Side-chain swaps in a minibinder against a CdiI immunity domain

The target was a CdiI immunity protein domain-containing protein from Pseudomonadota, and the sequence used may be one domain of it. The site spanned the face of several strands, with neighbouring loops and helices, and mixed acidic residues with small polar and hydrophobic ones. All structures and binding outcomes here were predicted by computer, and none was measured in an experiment.

Target sequence: MRKYGIPNSISEYISEHEFWETSIGDAEITIEGIEYNGKDKISFQVSISNEQNGLKLETQLLEYADKQNPELSSHLLSDSESSACVLWTDDQVVFEKFLDLALAYLEKN

Starting binder, 81 residues: GTYYELELRRERDERGEPIVVVRIERVDENGKRRLVVSVRLRNVTDEVLERLRRVARSGRRRELLQLAFELRERYGAGRRR

Predicted starting complex, target first:
């Protein structure tokens, strides 16, 4: 188990359990891994909600993540709305790096 | 038990073009709701939306989420970051 209770492999965990979710302070985090089109890959999506507007939260999270790992945000796609920050990618390595940084940010802030 | 609810919202993007937002929430036994999927779609037909509704009514979580993500690939209007 990694920091903040993250499974060592999100993809393995989700293949067994369908989703992963946790809370840090007031933030609620849900992660889905979705296999689609019969492809051998999974799209990873995280939904994060707290008291902030989701687009504002997205900006904060991506700014922090890019400071730690430049260009990381360029590999993510956004469907965020006012109630939640919603980010996704098909790249498991990118997703896991972002998740670590996002949870670290949420724990501090 | 736990179940999933589909909501389809007709909205306009920042340029005023029509989109459909496909929202899927997970509702637990206590009624707590979490947004698990939100995808923005452009140029979807009523036939596609009716298919989403049929799959949602079936109660099959994996099929509903898979369909939403397949539609995102064909019709996605999400923002690149």
């Amino acid at each position: 188990m990694r920091k903040y209770g993250i499974p060592n492999s999100i993809s393995e965990y989700i293949s067994e359990h369908e989703f992963w979710e946790t809370s840090i302070g007031d933030a609620e985090i849900t992660i889905e891994g979705i296999e689609y089109n019969g492809k051998d890959k999974i799209s990873f999506q995280v939904s994060i909600s707290n008291e902030q507007n989701g687009l504002k939260l997205e900006t904060q999270l991506l700014e922090y993540a890019d400071k730690q790992n430049p260009e990381l945000s360029s590999h993510l796609l956004s469907d965020s709305e006012s109630s939640a920050c919603v980010l996704w990618t098909d790249d498991q390595v990118v997703f896991e790096k972002f998740l670590d940084l996002a949870l670290a940010y949420l724990e501090k802030n | 038990g736990t179940y999933y609810e589909l909501e389809l919202r007709r909205e306009r993007d920042e340029r005023g073009e029509p989109i459909v937002v496909v929202r899927i929430e997970r509702v637990d036994e206590n009624g707590k709701r979490r947004l698990v999927v939100s995808v923005r779609l452009r140029n979807v037909t009523d036939e596609v939306l009716e298919r989403l509704r049929r799959v949602a009514r079936s109660g099959r979580r994996r099929e509903l989420l898979q369909l939403a993500f397949e539609l995102r690939e064909r019709y996605g209007a999400g923002r690149r970051r």

The binder met the site mainly through its third strand, second helix and C-terminal tail. Each mutant was built on the running best and compared with it, and all swaps refer to binder positions.

1. S38I+G78S was predicted to bind more tightly and became the running best. On the third strand, S38 had hydrogen-bonded to target E81, whereas I38 packed against target D79, E81 and V86. In the tail, G78 had only grazed the target, while S78 hydrogen-bonded to target D79 and W88 and rested on that tryptophan. Both added nonpolar surface or polar anchoring could have helped, and their shares were not separated.

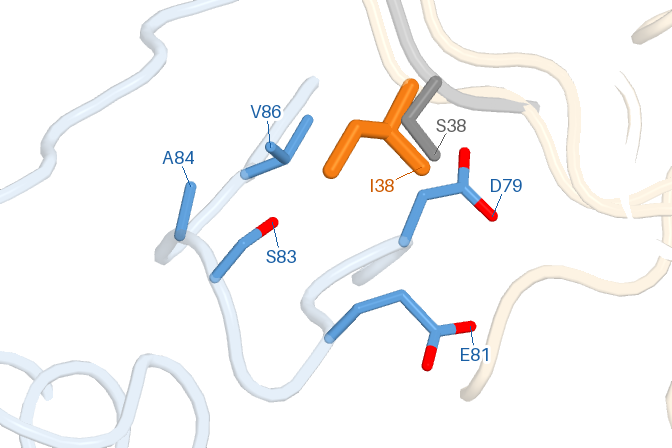
S38I beside target D79, E81 and V86, with the old side chain gray, the new one orange and target residues blue. In every panel, a dashed line is a polar contact in that particular model; a bond that most other predictions lack is treated as absent in the text.

2. R72P+R80H underperformed badly in silico. R72, on the second helix, had hydrogen-bonded to target S43 and Q45 and lain against W88. Proline kept no lasting contact, and it also tends to break helices. In the tail, H80 lost the arginine's packing with target L77, and the binder shifted on the site.

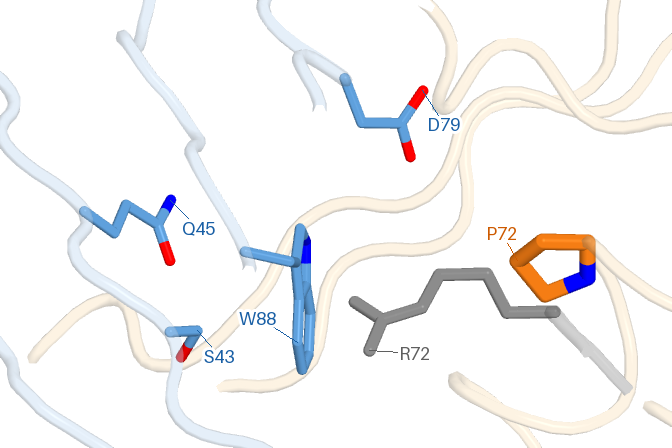
R72P with target S43, Q45, D79 and W88.

3. For E11P+L35Q+R72W, the predicted effect was negative. P11 removed a first-strand charge near the like-charged target E81, but Q35 lost the leucine's packing on target S47 and its backbone bond to T30. W72 leaned on target L77 instead of reaching S43, Q45 and W88, suggesting that bulk could not replace the arginine's polar tip.

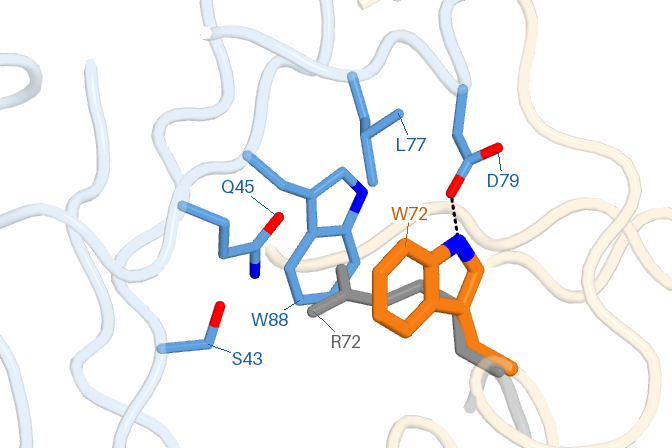
R72W with target S43, Q45, L77 and W88.

4. V36R+R72H was predicted to bind far worse. V36 had packed on target E32, and its backbone had bonded to target Q45 and S47. The mutant could not be placed on the target with confidence, so no new contacts could be read and neither swap could be singled out.

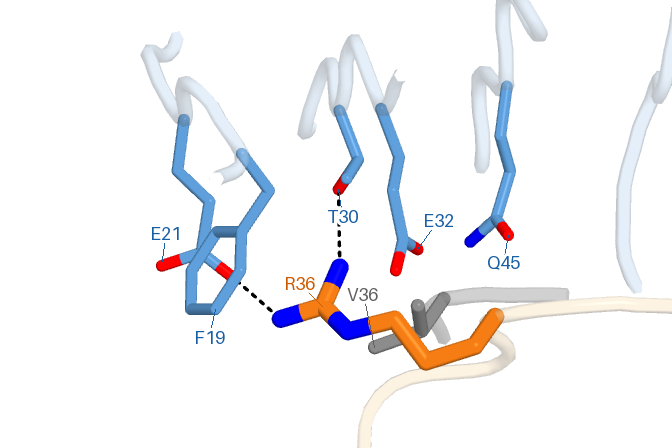
V36R with target T30, E32 and Q45.

5. E11Y+I38R had a strongly negative predicted effect. Y11 found no stable partner. R38 gained a salt bridge to target E81 and a hydrogen bond to the D79 backbone, but lost the isoleucine's contact with V86. Despite the acids nearby, this spot seemed to suit a hydrophobic side chain more than a complementary charge.

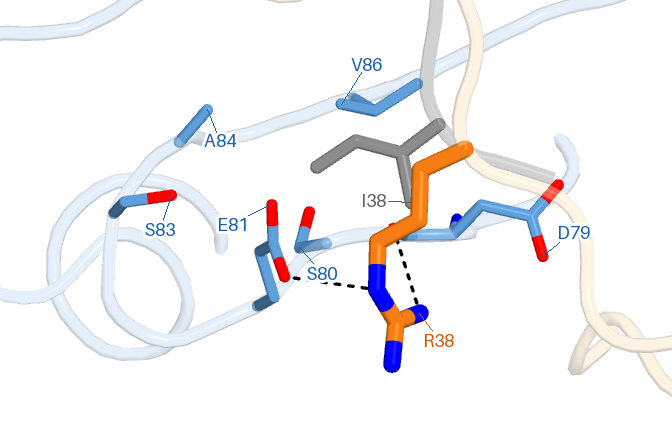
I38R among target D79, E81 and V86.

6. L65M outperformed the running best in silico and replaced it. On the second helix, leucine had touched only target I34, while the longer, more flexible methionine covered both I34 and E32. Binder R72 also gained a salt bridge to target D79 and lost its bond to S43. The wider reach of M65 plausibly explained the gain.

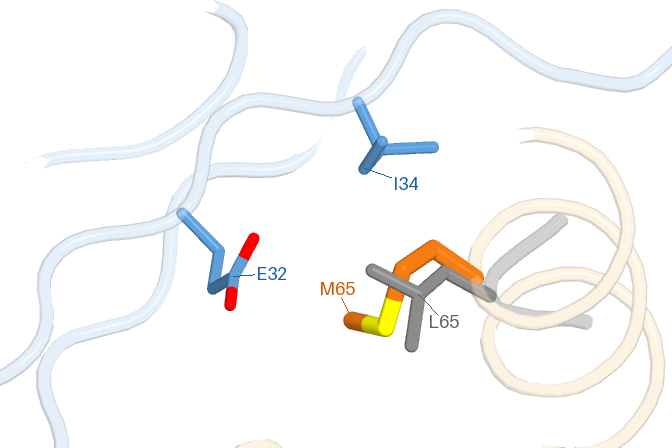
L65M against target E32 and I34.

7. F69M+R72I was predicted to bind much more weakly. The helix residue F69 had spread over target I34, Y36, S43 and Q45, and M69 kept the first two but exchanged the others for K41. I72 still touched target W88, yet could not bond to Q45 or pair with D79. Greasy contact alone appeared insufficient here.

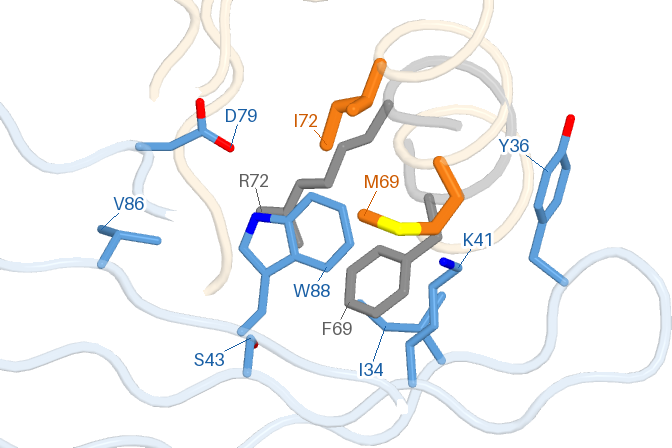
F69M and R72I with target I34, Y36, S43, D79 and W88.

8. With R34K+F69A, predicted binding was far worse. On the third strand, R34 had formed a salt bridge with target E21 and hydrogen bonds to the T22 and I29 backbones. Lysine, with the same charge but no branched, hydrogen-bonding head, merely packed on target T30. A69 hardly reached the surface the ring had covered, so either loss could have been costly.

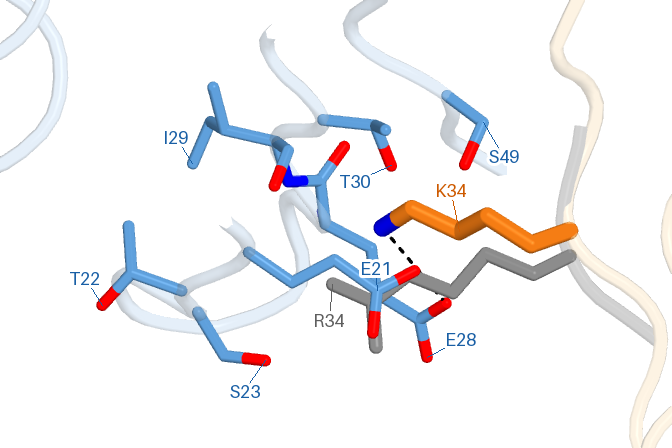
R34K with target E21, T22, I29 and T30.

9. L8V+E11K was predicted to bind better, and both first-strand swaps were carried forward. Position 8 had no persistent target contact before or after. K11 formed a salt bridge with target E81 where glutamate had offered no partnership. The charge reversal was the likelier cause, although an indirect effect of V8 remained possible.

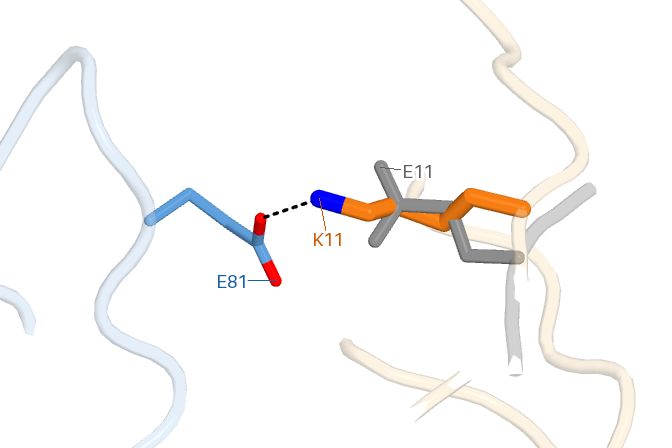
E11K beside target E81.

10. V36I+Q66R left predicted binding essentially unchanged and was not kept. Like valine, I36 packed on target E32 and made a backbone bond to Q45. On the helix, R66 reproduced the glutamine's contacts with target I34 and the E35 backbone. Gains and losses elsewhere apparently balanced.

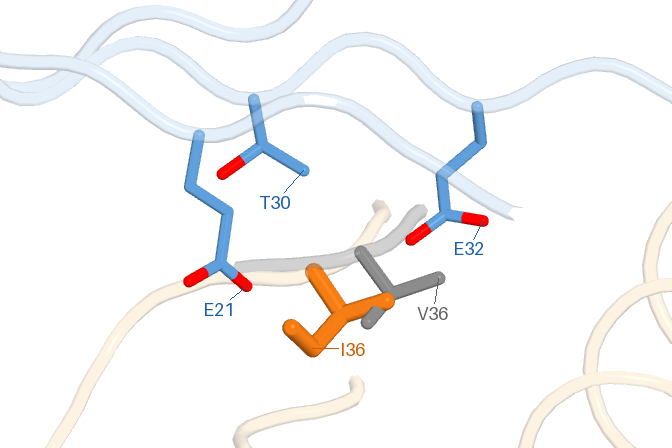
V36I near target E21, T30 and E32.

11. R40Y+R61H+A77M underperformed in silico. Y40, on the third strand, still packed on target D79 but lost the backbone bond to it and the salt bridge to E81. On the helix, H61 reduced a salt bridge with target E32 to a hydrogen bond, and M77 in the tail found nothing to hold. Removing positive charge from this acidic interface was a plausible cost.

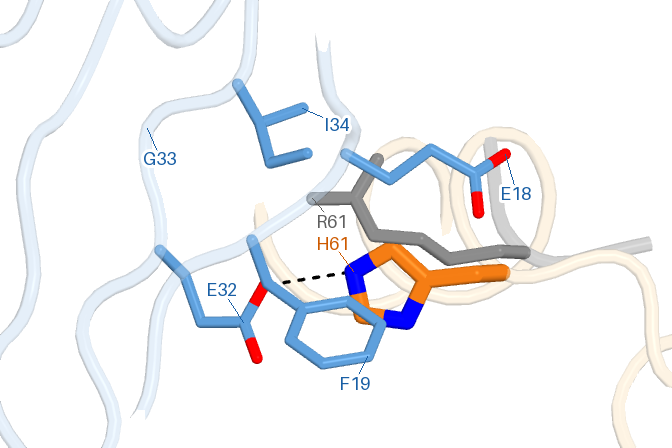
R61H with target E18, F19, E32 and G33.

12. The predicted effect of I38S+Q66R+S78G was sharply negative. S38 only brushed target E81 and V86, G78 gave up the hydrogen bonds to target D79 and W88, and R66 kept the glutamine's contacts. Since Q66R had been tolerated in mutant 10, the two reversions to starting residues were probably responsible.

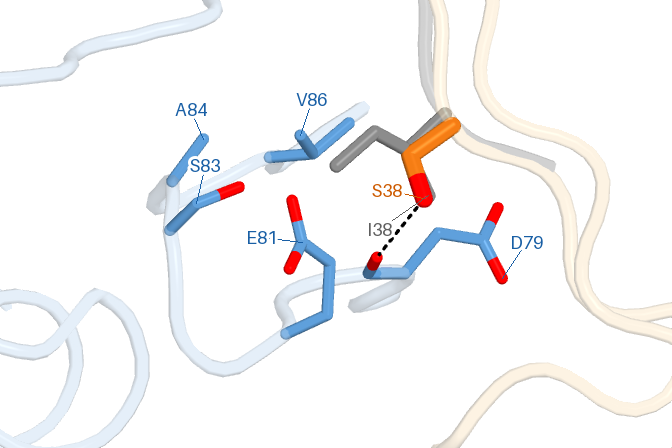
I38S with target D79, E81 and V86.

13. V36I+V37T+Q66R was predicted to bind more tightly and took over as the running best. V37 had packed on target Q45, and the similarly shaped threonine hydrogen-bonded to it. The backbone bond at position 36 moved from target Q45 to S47, and R66 settled on target Y36. Only V37T distinguished this from mutant 10, which pointed to the new hydroxyl as the useful change in this background.

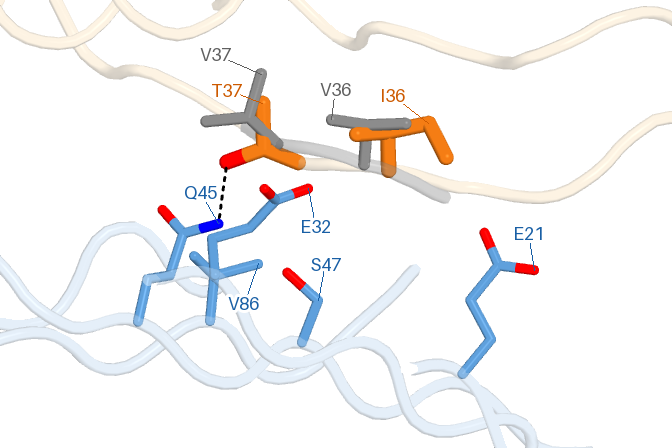
V36I and V37T with target E32, Q45 and S47.

14. T37S+I38L performed about the same in silico and was not adopted. S37 preserved the hydrogen bond to target Q45. L38 kept the packing on target E81 and V86 and extended it to S80 and A84. A hydroxyl at 37 and an aliphatic group at 38 seemed to matter more than their exact shapes.

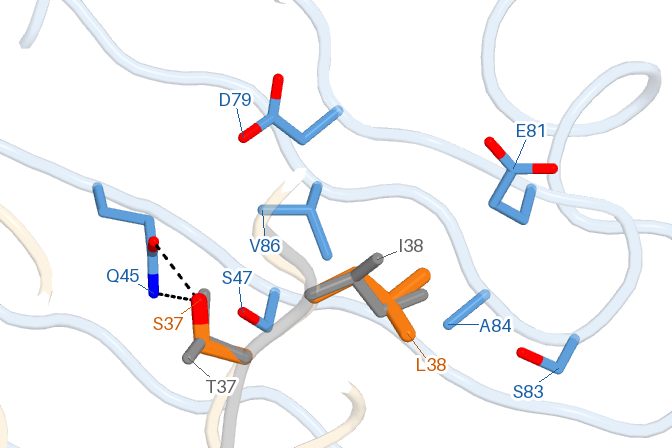
I38L and T37S with target Q45, E81, A84 and V86.

15. For R23F+R81Y, the predicted effect was neutral, so the running best stood. On the second strand, R23 had scarcely reached target S83, while F23 packed on E81. At the tail's end, Y81 traded a salt bridge with target E58 for a hydrogen bond and still touched L62. The added packing may have offset the lost charge pair.

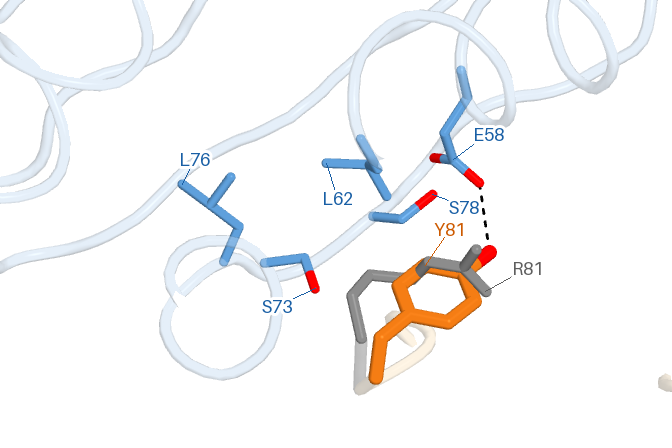
R81Y with target E58, L62 and L76.

16. S78A+R81I was predicted to bind about equally well and was set aside. A78 stayed against target W88 without the serine's hydrogen bonds. I81 gave up the salt bridge to target E58 but nestled among L62, S73, L76, S78 and L87, keeping the backbone bond to L76. Hydrophobic burial may have compensated for the polar losses.

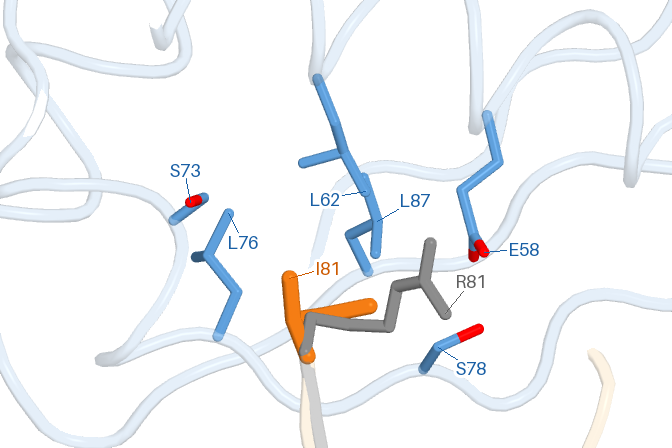
R81I with target E58, L62, L76 and L87.

17. R23K+F69L+R72E underperformed by a wide margin in silico. K23 remained peripheral, like the arginine. L69 lost the ring's contacts with target S43 and Q45. E72 abandoned target Q45 and W88 and put a negative charge beside D79, probably turning attraction into repulsion.

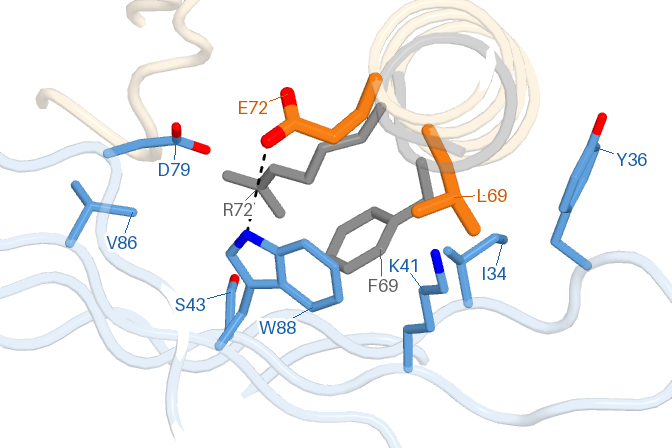
F69L and R72E with target Y36, S43, D79 and W88.

The overall best was mutant 13, carrying L8V+E11K+V36I+V37T+S38I+L65M+Q66R+G78S. It was predicted to bind far better than the start, with a confidently modelled interface.

Final binder: GTYYELEVRRKRDERGEPIVVVRIERVDENGKRRLITIVRLRNVTDEVLERLRRVARSGRRRELMRLAFELRERYGASRRR

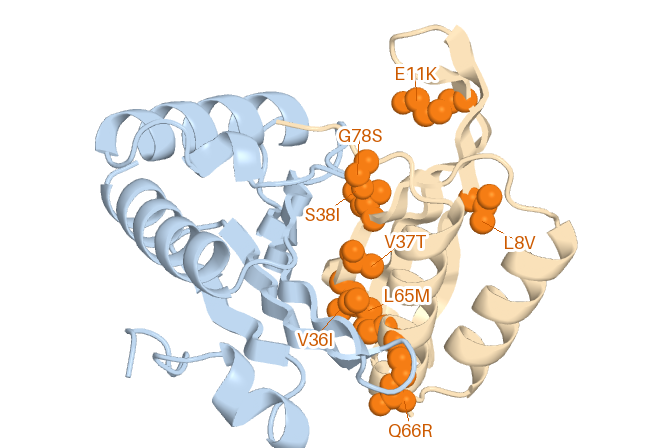
The final complex, with the target pale blue, the binder pale orange and side chains that differ from the start as orange spheres.

The predictions favored a binder whose third strand hydrogen-bonded to the target's strands, with a small hydroxyl side chain at 37 for target Q45 and isoleucine or leucine at 38 for target V86. On the helix, they favored methionine at 65 over target E32 and I34, phenylalanine at 69 across target I34, Y36, S43 and Q45, and arginine at 72 joining target Q45, D79 and W88. Every mutant that replaced F69 or R72 fared worse, though each carried other swaps too.

Around that core, the favored designs met target E21, E32, D79 and E81 with basic residues, notably binder K11, R34, R40 and R61. In the tail, serine or alanine at 78 lay against target W88, and position 81 tolerated charged, aromatic or aliphatic side chains. The predictions argued against arginine at 38, reverting 38 and 78 together to serine and glycine, losing the ring at 69, and placing proline, an acid or a purely hydrophobic group at 72.